Substitutions in a minibinder against a halobacterial polyketide cyclase/dehydrase

The target was a polyketide cyclase/dehydrase from Halobacteria.

Target sequence: MSDRSEGPSGPLDVPTLEVLARRGSSHPLVAAWAFRPDSISPRVLELELDRTQYPGTVASVRVDVRWFTGGDYTVHYLESRETGAWQCRWDRHPKPDAPREHFHPPPDAAPTVEPSPLDGTHHLEVLFGALEWIGERVAELHDA

Starting binder sequence: QRSIYAAMEAIARFMFETEGVSTSEFYLFLSLVEELADPEDGDEDDEEEEELAEAFFRILERALRRRRRRRQ

Predicted structure:
């Protein structure tokens, strides 16, 4: 009997995370990257974004990526601010009463999901789609 | 020898310089070309090359459609 069909399926896709680290770091918003807990046992790709591109003061800005061999993923965007966290998450995994690809909207990565705004299924498309969304967020912050 | 990949990069650069794609789309194009151009020996899998190429051209097609819509 298969386990729950909620959540990502399959083992972590370490080769895909390595591609995402190598190519994602070329994006101008990305300042650095690291694997957690470490490069020997990579479970999460952390992309540190460039705070200097944000207006005002943020303590940190990052994207955390998990990718699984079945194509499921979580891409979590977090702004850590003095006033608290501002965050959202793009997911692909089975979820009752929701599309497999769904979005937990800001500011709290709300448990009530929306259809994912990301287009495409290839892991580079997903990451750069999220980075494009984030770039639009940054532009909106400057216009406010 | 990789003149096809050089042509794909030139297309991506042209689209970026003419404002046909966003910054993120440009770096996505470059990333796809670089993955296609890297001679990774463990990548005998034609399916991966097809996926990369299909992603490139799918994204290019979307950018060209946006460009045409600006003509009225």
């Amino acid at each position: 009997m298969s386990d729950r069909s909620e959540g990502p399926s399959g083992p972590l896709d370490v080769p895909t995370l390595e591609v995402l680290a190598r190519r994602g770091s070329s994006h101008p918003l990305v300042a650095a990257w690291a694997f957690r807990p470490d490069s020997i046992s990579p479970r999460v790709l952390e992309l540190e974004l460039d705070r200097t591109q944000y207006p005002g003061t943020v303590a940190s800005v990052r994207v955390d990526v998990r990718w699984f061999t079945g194509g499921d993923y979580t891409v979590h965007y977090l702004e850590s601010r003095e006033t608290g966290a501002w965050q959202c998450r793009w997911d692909r995994h089975p979820k009752p009463d929701a599309p497999r690809e769904h979005f937990h909207p800001p500011p709290d990565a709300a448990p009530t999901v929306e259809p994912s705004p990301l287009d495409g299924t290839h892991h580079l498309e997903v990451l750069f789609g999220a980075l494009e969304w984030i770039g639009e967020r940054v532009a909106e912050l400057h216009d406010a | 020898q990789r003149s096809i990949y050089a042509a794909m990069e030139a297309i991506a650069r042209f689209m970026f310089e003419t404002e046909g794609v966003s910054t993120s789309e440009f770096y996505l194009f470059l990333s796809l070309v670089e993955e296609l151009a890297d001679p990774e020996d463990g990548d005998e899998d034609d399916e991966e090359e097809e996926e990369l190429a299909e992603a490139f051209f799918r994204i290019l097609e979307r950018a060209l459609r946006r460009r045409r819509r600006r003509r009225q």

All structures and outcomes described here were computed, and none rests on a measurement.

1. Under Y27L and E35D, predicted binding to the target was far worse. In the starting binder, Y27 lay against the target's P28 and F128, while E35 touched its V19 and formed salt bridges with its R22 and R23. Both substitutions shortened a side chain of helix 2, but the variant could not be placed reliably, and their effects were not separable. The starting sequence remained the working design.

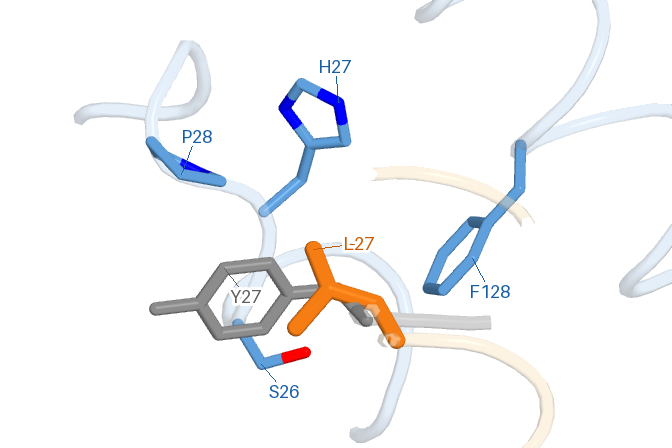
Y27L beside target residues S26, H27, P28 and F128, with the old side chain gray, the new one orange and the target's residues blue. Here and below, any dashes link polar atoms that lie close in one sampled model; the text goes by what most predictions agree on, which may be fewer bonds.

2. By the model's reckoning, the A63G variant was a weaker binder than the working design. Neither residue at this helix 3 position made steady contact with the target, and the only gain was between binder L52 and target H122. The contacts did not explain the loss, although glycine may have destabilized the helix. A63 was retained.

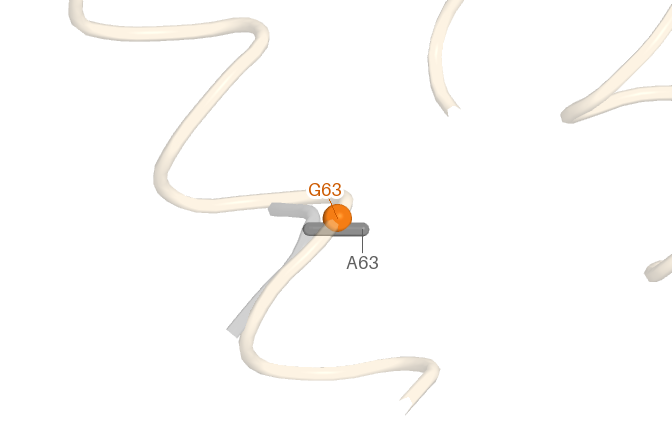
A63G, with no target residue close enough to be drawn.

3. A55I likely made the binder tighter than the working design, according to the prediction. Alanine had touched only target E125, whereas isoleucine also reached H122, as did binder L52. The larger branched side chain plausibly filled space between helix 3 and the target, outweighing the lost contacts of binder L32, E35 and I59 with target L124, V19 and E125, respectively. A55I was carried forward.

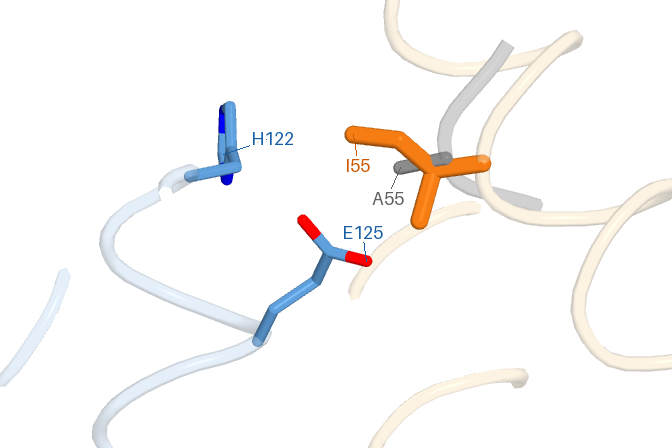
A55I beside target residues H122 and E125.

4. The binder was altered by E35T, and its predicted grip on the target was thereby loosened. Glutamate had formed salt bridges with target R22 and R23, whereas the short, neutral threonine only grazed R23 and L124. Binder L28 and E34 also lost packing against target E125 and R23, respectively. The missing charge pairing was the probable cause, and E35 stayed.

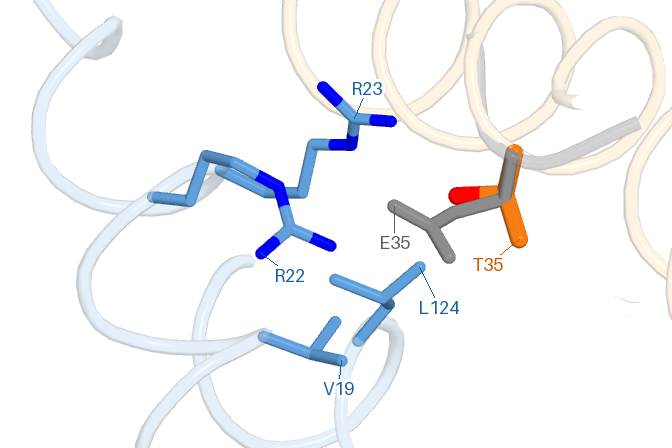
E35T beside target residues V19, R22, R23 and L124.

5. In essence, S24T pushed predicted binding sharply downward. Serine had hydrogen-bonded to target H27 and to the backbone of E132. Threonine still bonded to both residues, though no longer to that backbone, and added packing against target H27 and F128. Its methyl group may have shifted the hydroxyl unfavorably in this setting, but the contacts hardly accounted for so large a loss. The variant was set aside.

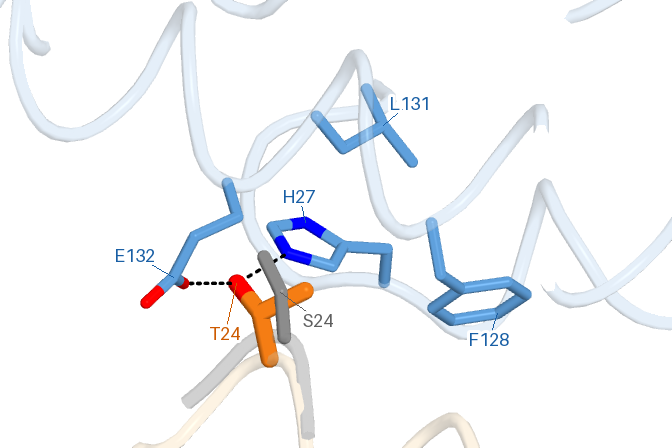
S24T beside target residues H27, F128, L131 and E132.

6. For predicted binding, the pair Y27W and E35Q was harmful. Tryptophan covered the same target residues as tyrosine (S26, H27, P28 and F128), so its larger ring found no new partner. Glutamine touched target V19 and hydrogen-bonded to R23, but lacked the salt bridges of glutamate. That loss may have mattered, despite a new bridge from binder D41 to target R22, although neither substitution was isolated. Neither was kept.

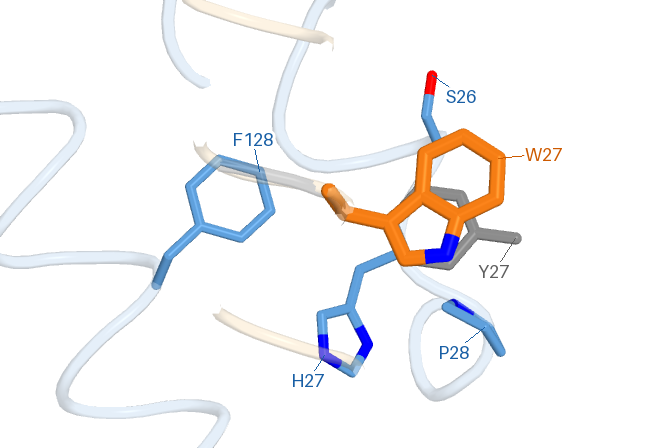
Y27W beside target residues S26, H27, P28 and F128.

7. Under T23W, modelled binding was much worse. Threonine and tryptophan both rested on target P28, and no other contact changed, so the contacts left the result unexplained. A bulky ring near the start of helix 2 may have been difficult to accommodate. The binder kept T23.

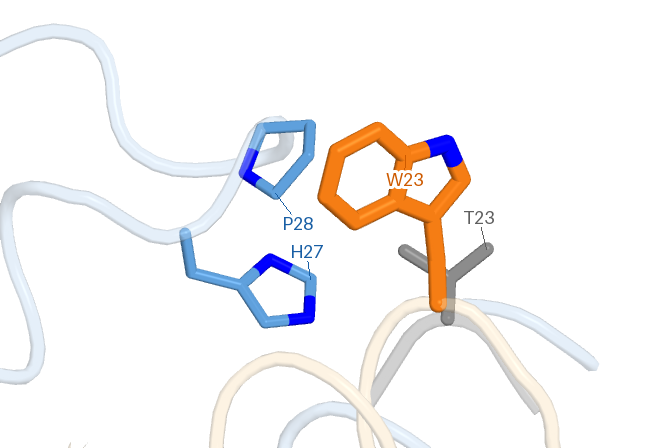
T23W beside target residues H27 and P28.

8. By the model's reckoning, the variant with S31A and D38E was a stronger binder than the working design. Alanine preserved the packing of serine against target R23, L124 and F128, and is generally better suited to a helix and to nonpolar neighbors. Glutamate, one methylene longer than aspartate, turned a marginal contact with target R23 into salt bridges with R22 and R23. Binder Y27 lost contact with target S26. Either substitution could have contributed, and both were carried forward.

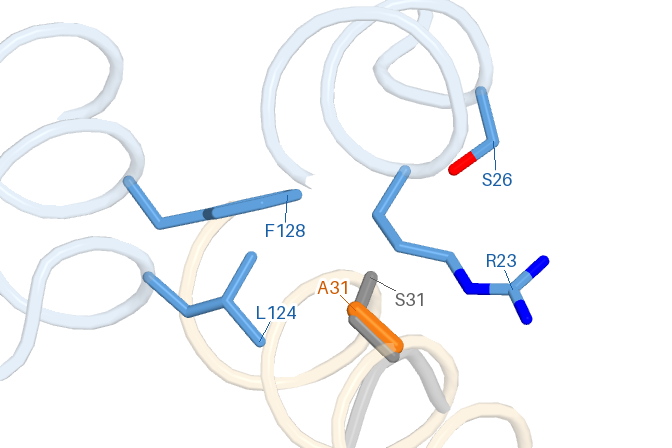
S31A beside target residues R23, S26, L124 and F128.

9. Together, L28F, E35Q, E38L and E51S were predicted to make the binder far looser than the working design. Binder Q35 and L38 gave up the salt bridges to target R22 and R23, although Q35 hydrogen-bonded to the latter. F28 kept the partners of leucine, and S51, like E51, only brushed target H122. Binder S24 lost its bond to the target's E132 backbone, and Y27 and A31 lost some packing. Charge and fit may both have suffered, and the set was discarded.

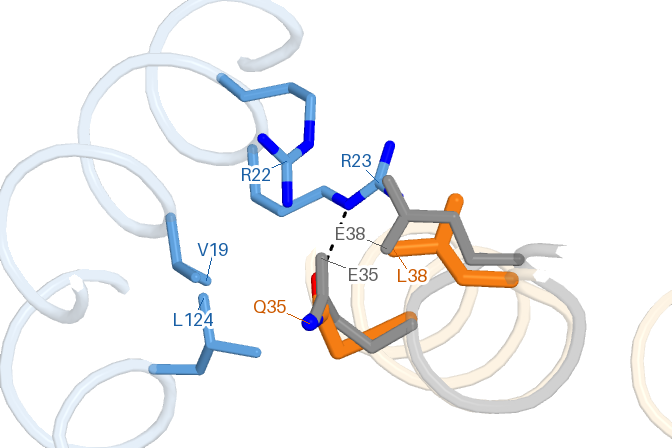
E35Q and E38L beside target residues V19, R22, R23 and L124.

10. The binder was altered by L28F alone, and its computed grip was greatly loosened. Phenylalanine met target L124, E125 and F128, as leucine had, but binder Y27 lost contact with target F128 and binder A31 with target L124. The same losses had appeared in trial 9, suggesting that the ring displaced its neighbors and that nothing in this background compensated. The working design was unchanged.

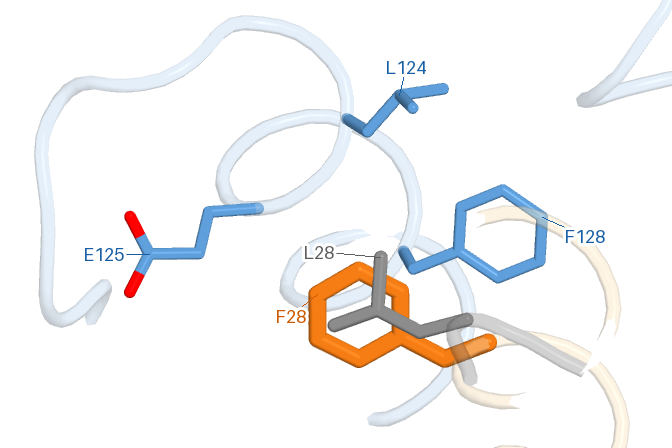
L28F beside target residues L124, E125 and F128.

11. S24G moved predicted binding downward. Glycine hydrogen-bonded to target E132 through its own backbone but had no hydroxyl to offer target H27. Binder T23 also left target P28, while the backbone of binder E34 gained a hydrogen bond to target R23. The missing hydroxyl and greater flexibility probably weakened this end of helix 2, and the substitution was not kept.

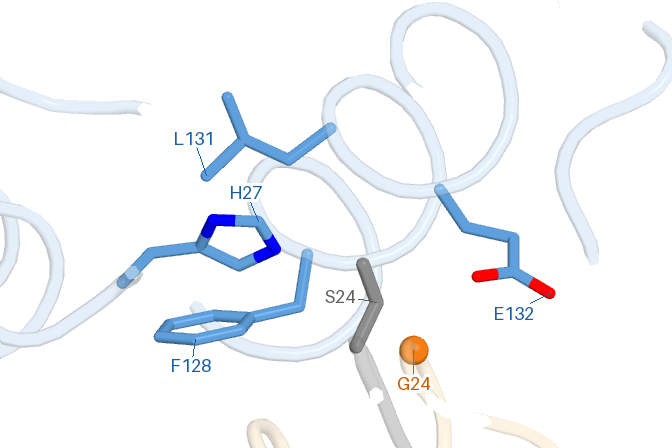
S24G beside target residues H27, F128, L131 and E132.

12. For modelled binding, L28A with A31I was very harmful. Binder L28 and A31 had shared the hydrophobic surface of target L124 and F128, and the variant had no dependable bound arrangement. Shrinking one side chain may have left a gap while enlarging the other caused crowding, but neither effect was demonstrated. Both substitutions were dropped.

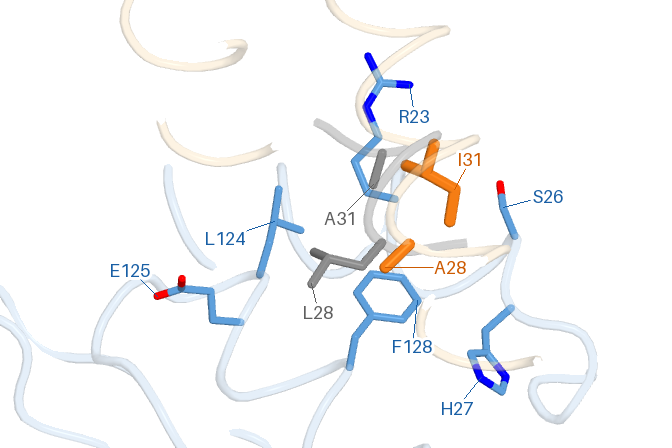
A31I and L28A beside target residues R23, S26, H27, L124, E125 and F128.

13. Under L28S, L52W, I55T and R62Y, predicted binding was far worse, and the position of the binder became uncertain. Polar residues replaced binder L28, which had covered target L124, E125 and F128, and binder I55, which had met H122 and E125. Tryptophan added bulk where L52 had touched target H122, and tyrosine removed the charge paired with target D119. No single cause could be assigned, and none of the substitutions was retained.

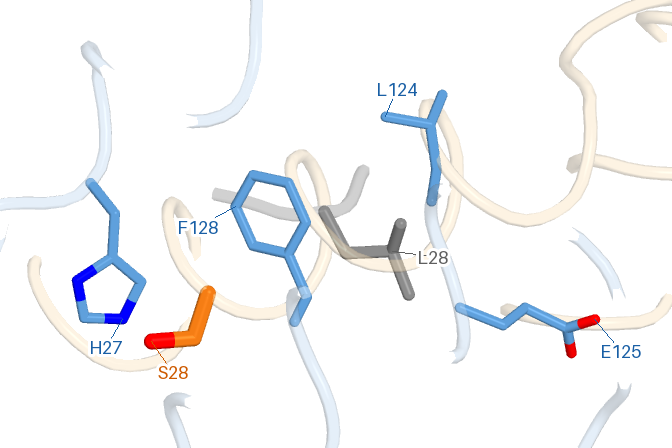
L28S, with the variant laid onto the earlier design's pose, beside target residues H27, L124, E125 and F128.

14. By the model's reckoning, the E35D variant was a much weaker binder than the working design, and no reliable complex emerged. Aspartate kept the negative charge, so charge alone was evidently insufficient. The length of glutamate was probably needed to pair with target R22 and R23 while lying against V19. This substitution could also have sufficed for the loss in trial 1. E35 remained.

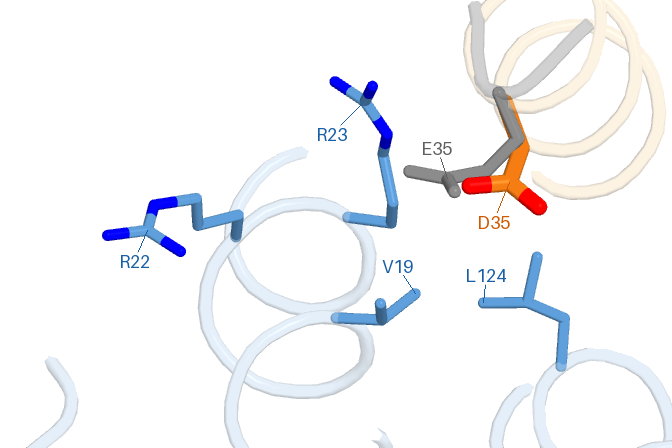
E35D beside target residues V19, R22, R23 and L124.

15. L28K was expected to make the binder far looser than the working design. Leucine had lain across target L124, E125 and F128, but the lysine variant could not be positioned with confidence. Although lysine might in principle have paired with E125, the cost of burying its charge beside L124 and F128 probably dominated. It was not adopted.

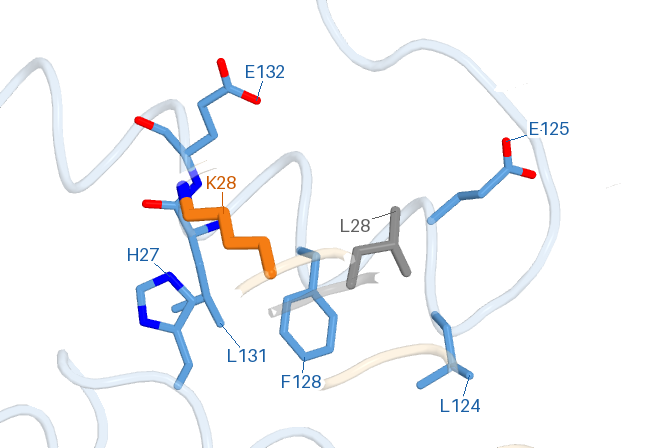
L28K, with the variant laid onto the earlier design's pose, beside target residues including L124, E125 and F128.

16. The binder was altered by E25N, L28V, E34R and R62E, and its predicted grip was severely loosened, leaving no trustworthy placement. E25N removed a like charge near target E132, but valine shortened the hydrophobic side chain at position 28. E34R and R62E reversed charges that had paired with target R23 and D119, respectively, and may have turned attraction into repulsion. The individual effects were unresolved, and the set was discarded.

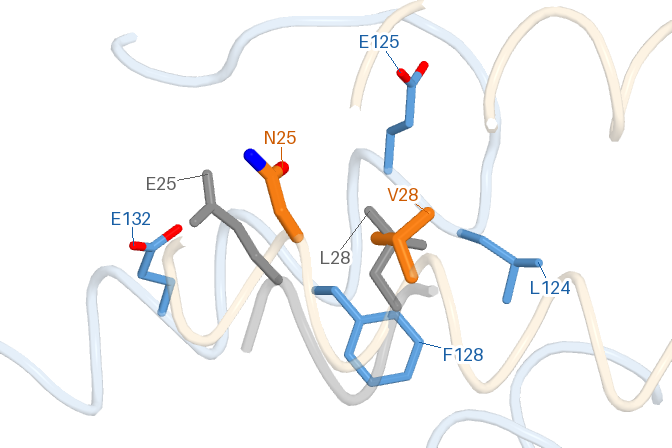
L28V and E25N beside target residues L124, E125, F128 and E132.

17. Taken together, S22T, S24T, L28F and P39R pushed predicted binding upward. In the binder's loop, T22 hydrogen-bonded to and lay against target E132, which serine had scarcely reached. Binder T24 kept the bond to target H27 and nestled against H27, F128, L131 and E132. F28 retained the partners of leucine, with binder Y27 and A31 losing the same contacts as in trial 10. R39 had no steady target contact, although removing proline may have relaxed the end of helix 2. Binder E48 gained a hydrogen bond to target H122, while E51 approached the like-charged target E125. Because S24T and L28F had each been very harmful alone, their effects apparently depended on each other or on the accompanying substitutions. All four were carried forward.

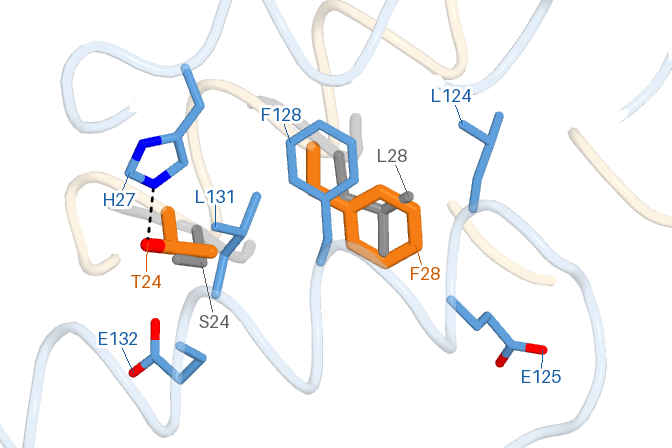
S24T and L28F beside target residues H27, L124, E125, F128, L131 and E132.

18. For computed binding, E9R with E35A was harmful. Position 9, in helix 1, had no steady target contact before or after. Alanine at position 35 only skimmed target R23 and L124, giving up the packing against V19 and the salt bridges with R22 and R23. Trials 4 and 14 made E35A the likelier cause, though it was not isolated. Neither substitution was kept.

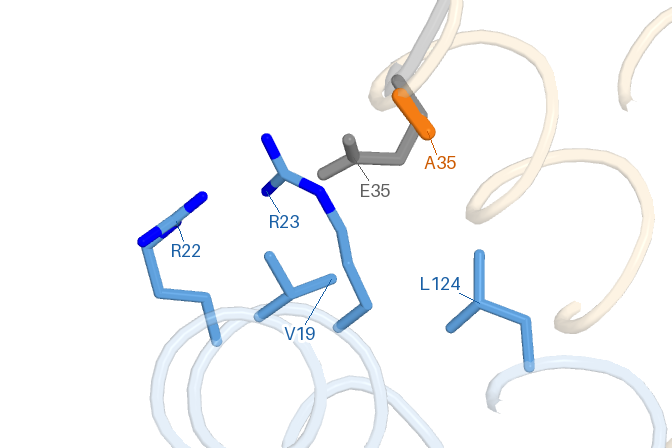
E35A beside target residues V19, R22, R23 and L124.

19. Under A12L, predicted binding was far worse. Neither residue at this helix 1 position engaged the target steadily, yet binder Y27 lost contact with target H27, and binder E48 and L52 with target H122. Binder T24 gained a hydrogen bond to target E132. The larger side chain may have disturbed packing among the binder's helices and so shifted the binding face. A12 was retained.

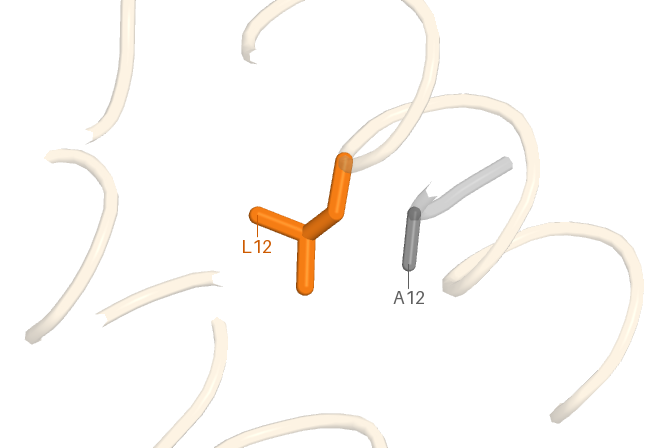
A12L, with no target residue near enough to be drawn.

The best design overall was that of trial 17, which carried S22T, S24T, L28F, S31A, D38E, P39R and A55I. It was predicted to bind far better than the starting design, and its interface was modelled with confidence.

Final binder sequence: QRSIYAAMEAIARFMFETEGVTTTEFYFFLALVEELAEREDGDEDDEEEEELAEIFFRILERALRRRRRRRQ

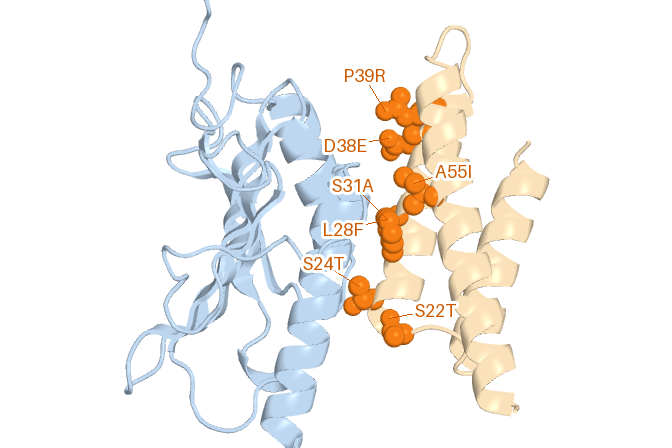
The whole final complex, with the target pale blue, the binder pale orange and the side chains that differ from the start as orange spheres.

The predictions favored a binder whose helix 2 presented long acidic side chains to the target's arginines, with E34 pairing with R23, and E35 and E38 with both R22 and R23. The evidence was clearest at position 35, where every variant with a shorter or neutral residue fared worse. The surface around target L124 and F128 favored a substantial hydrophobic residue at binder position 28, with a small one at 31. Beside it, binder T23 and Y27 covered target P28, and small hydroxyl-bearing residues at 22 and 24 engaged target E132 and H27. In helix 3, isoleucine at 55 was preferred to alanine against target H122 and E125, while R58 and R62 paired with target E125 and D119, respectively.

The predictions disfavored a charged residue at binder position 28, and combinations that shrank that side chain or reversed paired charges. They also disfavored glycine at 24 or 63, tryptophan at 23 and leucine at 12, even though positions 12 and 63 lay outside the interface. T24 and F28 were favored only in combination with T22 and R39; when each position was changed alone, serine at 24 and leucine at 28 were strongly preferred.